Designing an antibody Fv against a bacterial iron transporter

The target is a bacterial iron transporter, or one domain of it: MTVLGDLDPGQRARVQHVRCEPRVRRRLLEMGLLPGTEIEVIRRAPMGDPIEVRLRGYSLSLRHAEAAGVEVSPRSESVRAGRPSTASPLPAE

The starting Fv, numbered sequentially along each chain, is: VH: EVQLVESGGGLVQPGGSLRLSCAASGFTLAFNLMNWVRQAPGKGLEWVGFILGNLAGGTTEYSTSVKGRFTISRDNSKNTLYLQMNSLRAEDTAVYYCARYDYDGSFDFWGQGTLVTVSS VL: DIQMTQSPSSLSASVGDRVTITCRASSSVYSVHWYQQKPGKAPKLLIYDTSKLESGVPSRFSGSGSGTDYTLTISSLQPEDFATYYCQQGFIDSTTFGQGTKLEIK

Backbone model:
């Protein structure tokens, strides 16, 4: 079983379950990170924490401990033809 | 403690419009994913649509059976969810429930429903 | 897009019987939730995340399953258990319910 915290930048996945502590679960629910959500890991800070993910057309940053509670089904990594487009890099930690 | 109370149902002619309300208490709508689910008389449950919480941009999604005709909204100051139903059809006749989506994908709280009857 | 098919659509049983209701998904899902609905009332969550009992739900209810096949079991029926039962898969963008199983007193 794969968790969000184990994905590398560029990997995509679908959220299967959220098994976080109640406070984290509430935050993720409020941010729309729920079962069935498609996500993409955009970047990780140099120590792998925090992790930026994209979902529903917006991004959020997660601590590794938060992302470790999010079970995912990874998609095969495939580079779609097309130019990568980043409006700006994430802030460094 | 958590309560959801639907209102605004009634009899309406085909092609008409109706707005349902769902008053919430015991929690804040703006921070929760809310759904409408309907049940035609003698039939099963059918998901209608959802609205995400404020932090997720309040994005809405709809089932294909209602997309383009129904609109979900909320008034955070009144802690009330709405379903605007336009271009109503006979097959929209149902009891309409509002329901709160939990982090595991279940609906943990439901209102008691309000009946909408579409007939000429 | 995931269809949830329940079996049986209805059944008759006596108080004290053991009853099993099945729910099959058209493609693999991670978990299924179960609801009880009595006539004229809203659905009530019984089992979430396949096997976890919602608060206040009697322990005679249990759930199991994985992949495409899930079951709800009532180990010893009580008079208050005669109702319609629904399964649900909870992926947010494709939430679907089974068609229901009506459980009647024999």
């Amino acid at each position: 079983m794969t968790v969000l915290g184990d994905l590398d930048p560029g990997q995509r996945a679908r959220v299967q379950h959220v098994r976080c502590e109640p406070r984290v679960r509430r935050r993720l629910l409020e941010m729309g990170l729920l079962p069935g959500t498609e996500i993409e890991v955009i970047r990780r800070a140099p120590m792998g924490d925090p992790i930026e993910v994209r979902l529903r057309g917006y991004s959020l940053s997660l601590r590794h401990a938060e992302a470790a509670g999010v079970e995912v089904s990874p998609r095969s990594e495939s580079v779609r033809a097309g130019r990568p487009s980043t409006a700006s890099p994430l802030p460094a930690e | 403690e958590v309560q959801l109370v639907e209102s605004g149902g009634g009899l309406v002619q085909p092609g008409g419009s109706l707005r349902l309300s769902c008053a919430a208490s015991g929690f804040t709508l703006a921070f929760n994913l809310m759904n409408w689910v309907r049940q035609a008389p003698g039939k099963g449950l059918e998901w209608v649509g959802f609205i995400l919480g404020n932090l997720a941009g309040g994005t809405t999604e709809y089932s294909t059976s209602v997309k383009g005709r129904f609109t979900i909204s909320r008034d955070n100051s009144k802690n009330t969810l709405y379903l605007q139903m336009n271009s109503l059809r006979a097959e929209d006749t149902a009891v309409y429930y509002c329901a709160r989506y939990d982090y595991d994908g279940s609906f943990d709280f439901w209102g008691q429903g309000t009946l909408v009857t579409v007939s000429s | 897009d995931i269809q949830m098919t329940q079996s049986p659509s209805s059944l008759s049983a006596s108080v004290g019987d053991r009853v099993t209701i099945t729910c099959r998904a058209s493609s693999s899902v991670y978990s299924v939730h179960w609801y009880q609905q009595k006539p004229g009332k809203a659905p009530k969550l019984l089992i979430y995340d396949t096997s976890k009992l919602e608060s206040g739900v009697p322990s005679r209810f249990s759930g199991s399953g994985s992949g495409t096949d899930y079951t709800l079991t009532i180990s010893s029926l009580q008079p208050e258990d005669f109702a319609t039962y629904y399964c649900q898969q909870g992926f947010i963008d494709s939430t679907t319910f089974g068609q229901g199983t009506k459980l009647e007193i024999k």

All the structures and effects we discuss come from computation, not experiment.

1. With light-chain Y30N/I92D/D93N, the modelled complex seems far more loosely bound. At the start, Tyr30 in CDR-L1 lies against target Gln16 and His17 and hydrogen-bonds to Arg19 and Glu71. In CDR-L3, Ile92 touches target Leu34, Gly36 and Arg56, while Asp93 pairs with Arg14. The variant has no reliable pose, so we cannot say which mutation matters, and we keep the starting design.

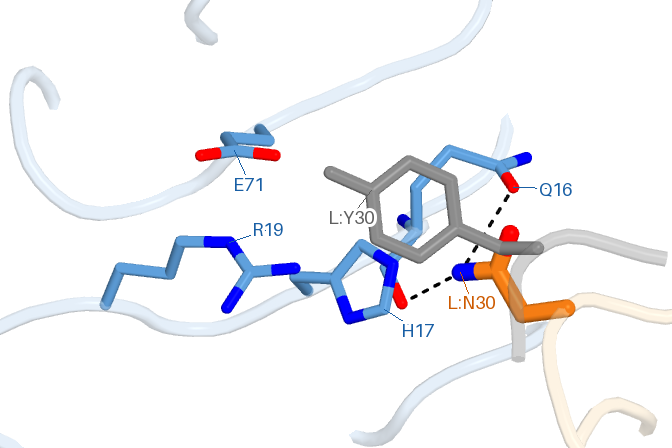
Light-chain Y30N beside target Gln16, His17, Arg19 and Glu71, with the old side chain gray, the new one orange and target residues blue. Dashes in these pictures mark polar contacts in a single prediction; the discussion ignores those that don't recur across predictions.

2. Against the target, heavy-chain F50Y/L55I/Y101M makes for a much worse predicted binder. In CDR-H2, Phe50 grazes target Arg56 and Leu55 rests on the helix at Glu30 and Met31; Tyr101 in CDR-H3 covers target Leu34. The variant cannot be placed with confidence. Branching closer to the backbone at 55, or losing the ring at 101, may spoil the fit.

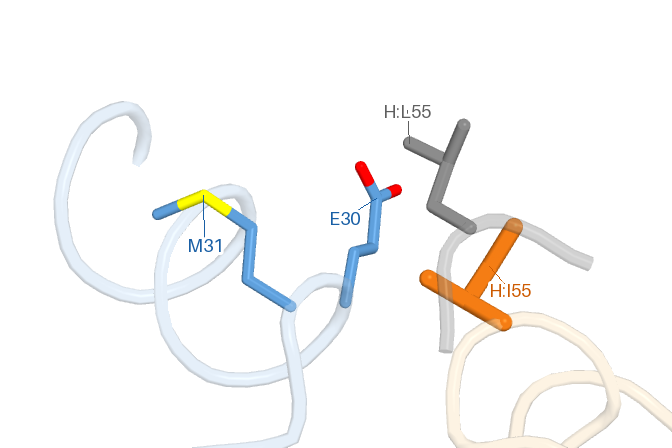
Heavy-chain L55I beside target Glu30 and Met31.

3. Relative to the best design so far, light-chain Y30N/G90F/F91Y greatly strengthens the predicted association. Gly90 hardly reached target Pro35, whereas Phe90 packs against both Leu34 and Pro35, plausibly covering exposed hydrophobic surface. Tyr91 keeps the old ring's contacts with target Arg14, Gln16, Pro35 and Gly36 and adds a hydrogen bond to Gln16. Asn30 trades the tyrosine's contacts for hydrogen bonds to that glutamine and its backbone.

Elsewhere, heavy-chain Asp102 gains a salt bridge to target Arg26, light-chain Asp93 switches from Arg14 to Arg56, and light-chain Asp49 loses His17. We carry all three mutations forward, sharing the credit among them. Y30N, also present in step 1, is evidently tolerated in this company.

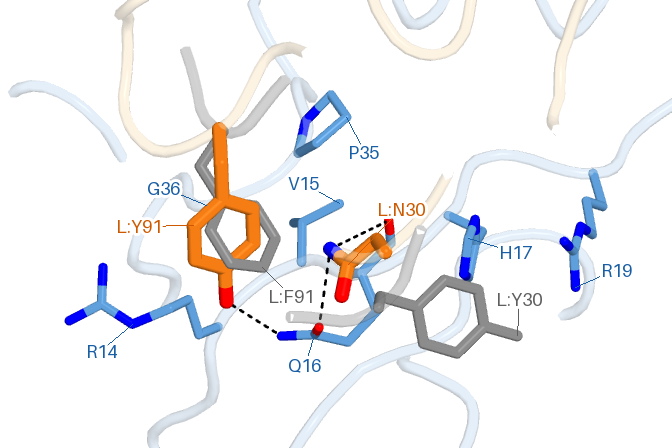
Light-chain F91Y and Y30N with target Arg14, Gln16, His17, Pro35 and Gly36.

4. We set heavy-chain F31W/L33Y with light-chain D93A against the best design so far, and find its predicted binding far inferior. In CDR-H1, Phe31 rests on target Glu30 and Leu33 on target Leu34. Larger rings might crowd these sites, and alanine cannot keep Asp93's salt bridge to target Arg56. With no dependable pose, these remain inferences.

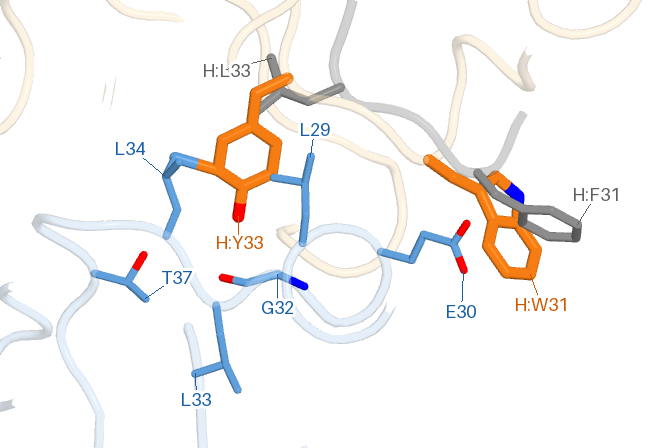
Heavy-chain L33Y and F31W near target Glu30 and Leu34.

5. The computed verdict on heavy-chain F31M with light-chain Y91S is sharply reduced binding. Both mutations remove a ring, one lying on target Glu30, the other spanning Arg14, Gln16, Pro35 and Gly36. Serine retains a hydroxyl but is probably too short to replace tyrosine's packing or its bond to Gln16. No convincing pose emerges.

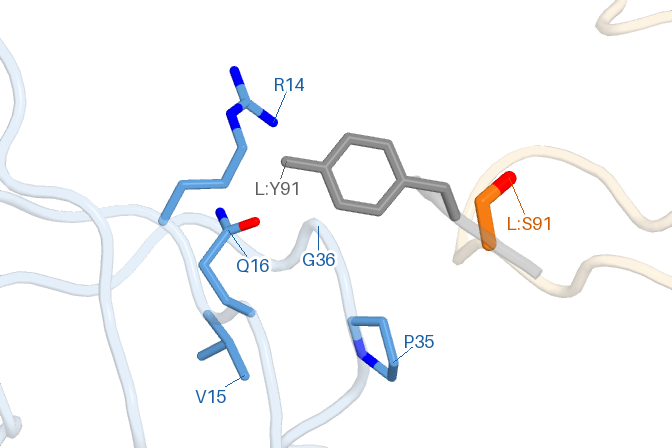
Light-chain Y91S, laid onto the earlier design's pose, with target Arg14, Gln16, Pro35 and Gly36.

6. With heavy-chain Y103L/D104N and light-chain F90W, the predicted complex seems much looser. In CDR-H3, Tyr103 packs against and hydrogen-bonds to target Arg25, and Asp104 bonds to the backbone of Val18. Leucine cannot make that side-chain hydrogen bond, asparagine removes a charge facing a basic surface, and tryptophan may be too large for Phe90's place on target Leu34 and Pro35. The variant's placement is too uncertain to separate these possibilities.

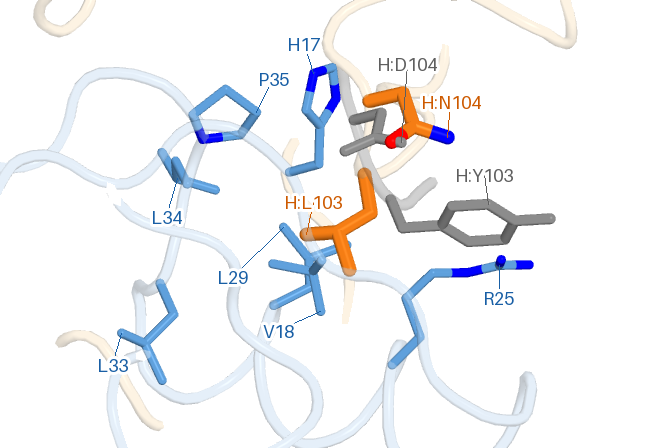
Heavy-chain Y103L and D104N near target His17, Val18 and Arg25.

7. Heavy-chain A56G with light-chain I92D makes for a better predicted binder. Ala56 touched target Met31; Gly56 instead forms a backbone-to-backbone hydrogen bond with Glu30, perhaps because glycine lets the loop settle closer. Asp92 gives up isoleucine's packing on target Gly36, keeps the backbone bond to Pro35, and forms a salt bridge with Arg14, which lost its acidic partner in step 3.

Heavy-chain Phe50 now meets target Leu34, Leu52 meets Gly32, and the Asn54 backbone bonds to Glu30. Heavy-chain Tyr103 loses its hydrogen bond to target Arg25, and light-chain Tyr91 its packing on Arg14. We keep both mutations. I92D also appeared in step 1, so its surroundings seem to matter.

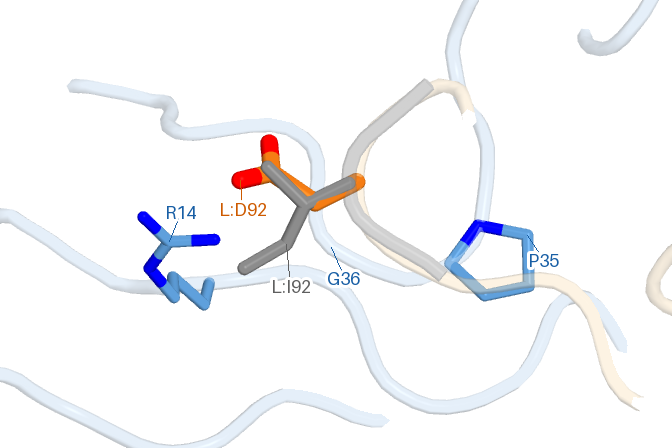
Light-chain I92D with target Arg14, Pro35 and Gly36.

8. Relative to the best design so far, heavy-chain F31D/Y103D with light-chain D93N weakens the predicted association. The antibody adopts a different pose. Asp31 has no stable contact where phenylalanine lay on target Glu30, and Asp103 pairs with Arg23 where tyrosine packed on Arg19 and Arg25. Asn93, no longer bridging to target Arg56, reaches Gln16, His17, Arg25 and Pro35. These new contacts apparently do not repay what is lost, and we drop the variant.

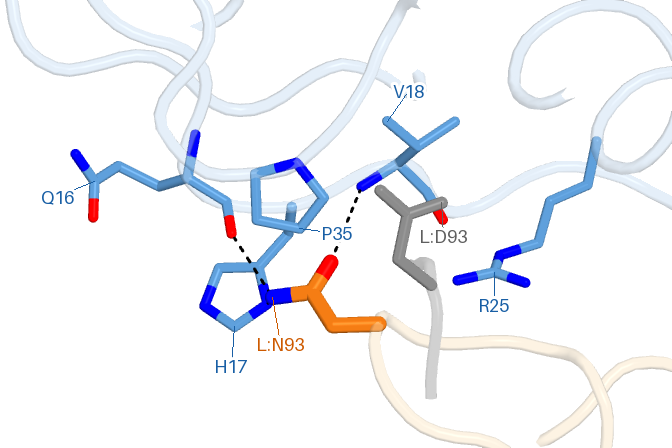
Light-chain D93N, with the old binder laid onto the new pose, near target Gln16, His17, Arg25 and Pro35.

9. Set against the best design so far, heavy-chain L33F/Y101T with light-chain Y91K is predicted to be far inferior. Heavy-chain Leu33 and Tyr101 both touch target Leu34, and Tyr101 also reaches Leu29, so enlarging one and shrinking the other may upset their shared fit. Lys91 replaces the ring on target Gln16, Pro35 and Gly36 with a positive charge near Arg14. No trustworthy pose is available to check either idea.

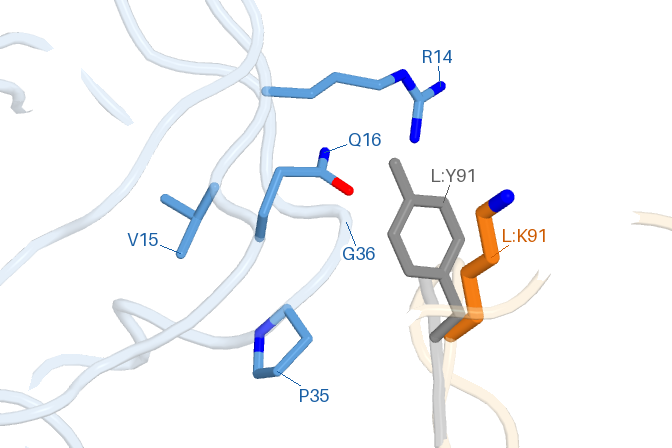
Light-chain Y91K, laid onto the earlier design's pose, with target Arg14, Gln16, Pro35 and Gly36.

10. For heavy-chain L52F with light-chain N30D, the computed verdict is greatly reduced binding. Leu52 sits against target Gly32, where a ring may not fit. Asn30 touches target His17 and bonds to the Gln16 backbone; aspartate has a similar shape but lacks the amide's hydrogen-bond donor. The variant finds no clear position on the target.

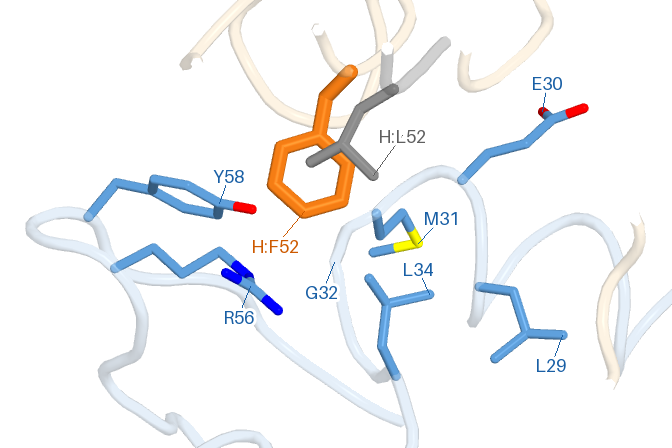
Heavy-chain L52F near target Met31, Gly32 and Leu34.

11. With heavy-chain D102Q and light-chain Y91L/D92Q, the modelled complex seems far less tightly bound. Asp102 now pairs with target Arg25, and Asp92 with Arg14; neutral glutamines can form neither salt bridge. Leu91 also lacks the hydroxyl for target Gln16. Lost charge pairing is a plausible explanation, though the pose is unresolved.

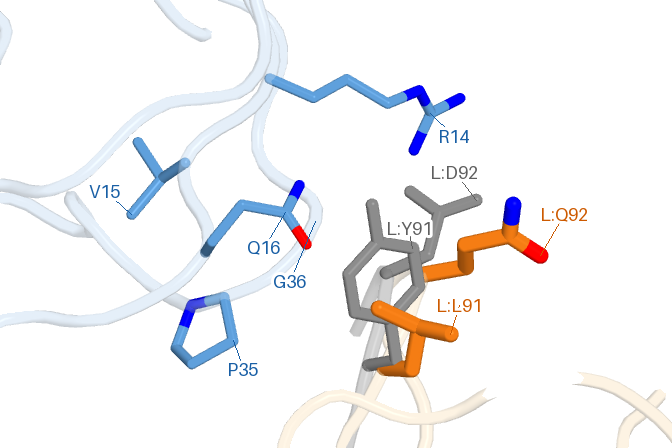
Light-chain Y91L and D92Q, laid onto the earlier design's pose, with target Arg14, Gln16 and Pro35.

12. Against the target, heavy-chain N54Q/Y103V with light-chain F90L gives a much poorer predicted binder. Gln54 preserves the backbone bond to target Glu30, but Val103 keeps only Arg25, losing Arg19. Leu90 loses target Leu34 and merely brushes Pro35 and Gly36. Heavy-chain Asp104, though unchanged, loses its hold on target His17 and the Val18 backbone. This suggests that the rings both supply packing and support a neighbour's hydrogen bonds.

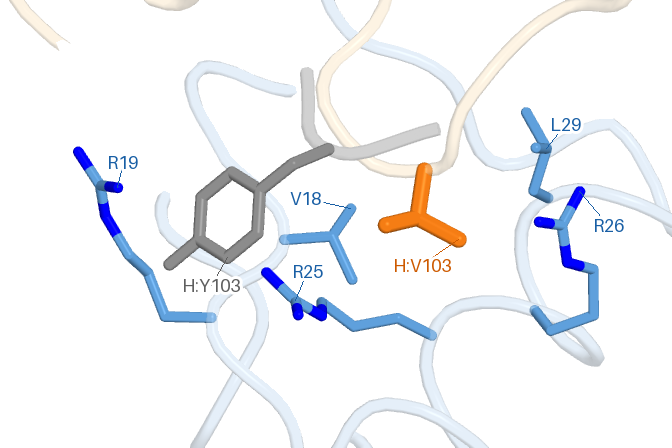
Heavy-chain Y103V with target Val18, Arg19 and Arg25.

13. Compared with the best design so far, heavy-chain N32S/L52N greatly weakens the predicted association. Asn32 in CDR-H1 hydrogen-bonds to target Arg26, which the shorter serine may not reach. Asn52 puts a polar amide where leucine packed on target Gly32. Either could be costly, and the variant has no credible pose to tell us which.

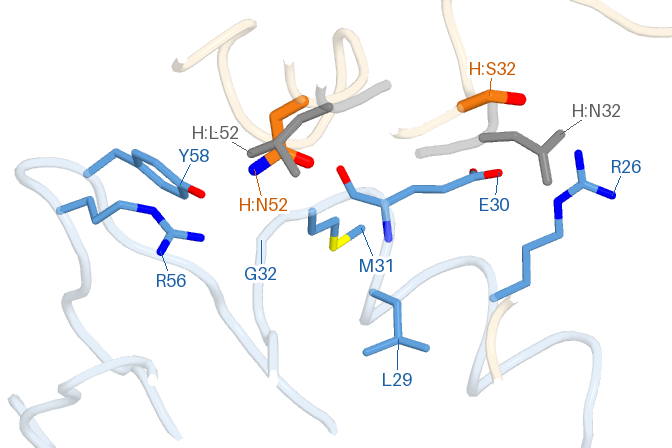
Heavy-chain L52N and N32S near target Arg26 and Gly32.

14. The heavy-chain L52R/Y103D variant is predicted to bind far less well than the best design so far, and again its placement is uncertain. Arginine brings length and charge to the contact with target Gly32, which may simply suit leucine's size and nonpolar shape. Aspartate at 103 might seem a natural partner for target Arg19 and Arg25, but it sacrifices the ring that packs against them.

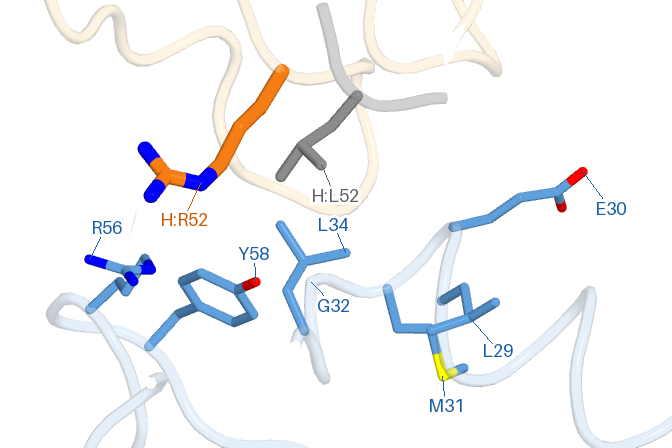
Heavy-chain L52R near target Glu30, Gly32 and Arg56.

15. The predicted verdict on heavy-chain F50D/N54R with light-chain D93E is much reduced binding. Asp50 puts a charge where phenylalanine covered target Leu34, probably an expensive exchange. Position 54 bonds to target Glu30 through its backbone, so that contact says little about arginine. Glu93 keeps the charge that paired with target Arg56 but lengthens its reach. No pose is settled enough to assign blame.

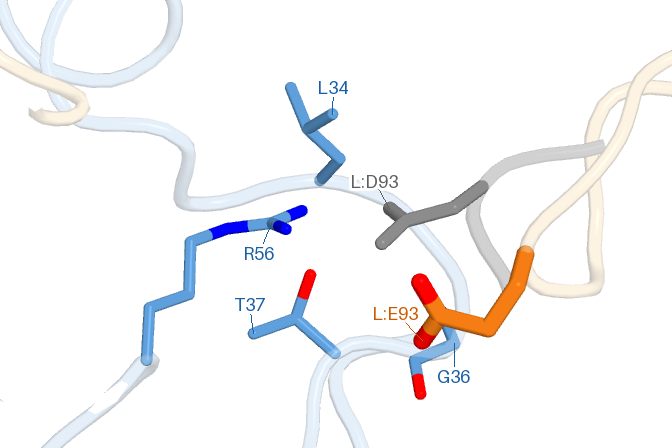
Light-chain D93E, laid onto the earlier design's pose, with target Leu34 and Arg56.

The best design overall comes from step 7 and carries heavy-chain A56G and light-chain Y30N/G90F/F91Y/I92D. It is predicted to bind far better than the start, with moderate confidence in its interface.

Its sequence is: VH: EVQLVESGGGLVQPGGSLRLSCAASGFTLAFNLMNWVRQAPGKGLEWVGFILGNLGGGTTEYSTSVKGRFTISRDNSKNTLYLQMNSLRAEDTAVYYCARYDYDGSFDFWGQGTLVTVSS VL: DIQMTQSPSSLSASVGDRVTITCRASSSVNSVHWYQQKPGKAPKLLIYDTSKLESGVPSRFSGSGSGTDYTLTISSLQPEDFATYYCQQFYDDSTTFGQGTKLEIK

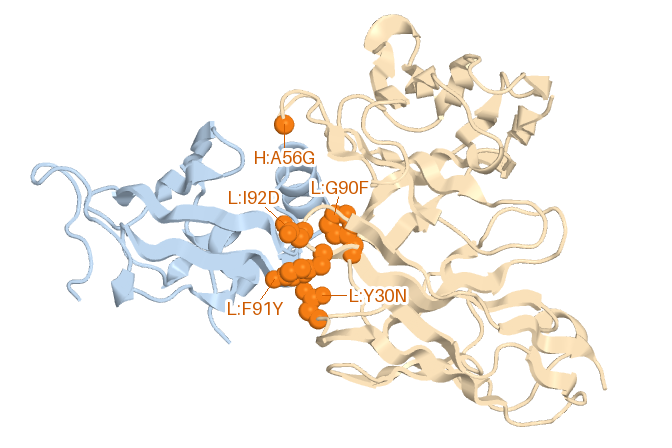
The final complex, with the target pale blue, the binder pale orange and side chains that differ from the start as orange spheres.

So what does this target want? Every step combines mutations, so our rules for single positions are inferences. The predictions favor hydrophobic cover over target Leu34 and Pro35, from light-chain Phe90 and heavy-chain Leu33, Phe50 and Tyr101. Along the target strand, they favor light-chain Tyr91 and Asn30 for hydrogen bonds at Gln16, and heavy-chain Asp104 at His17 and Val18. Around target Glu30 to Gly32, they favor heavy-chain Phe31, Leu52 and Leu55 for packing, with Gly56 at a close backbone contact.

For the target's arginines, the predictions favor aspartates: light-chain Asp92 for Arg14, Asp93 for Arg56 and Asp49 for Arg19, and heavy-chain Asp102 for Arg25. Heavy-chain position 103, however, seems to want a tyrosine packed against Arg19 and Arg25, and Asn32 supplies a neutral partner for Arg26. The predictions argue against removing the interface rings, neutralizing the paired aspartates, enlarging side chains that already fit, or putting charge on the hydrophobic patch.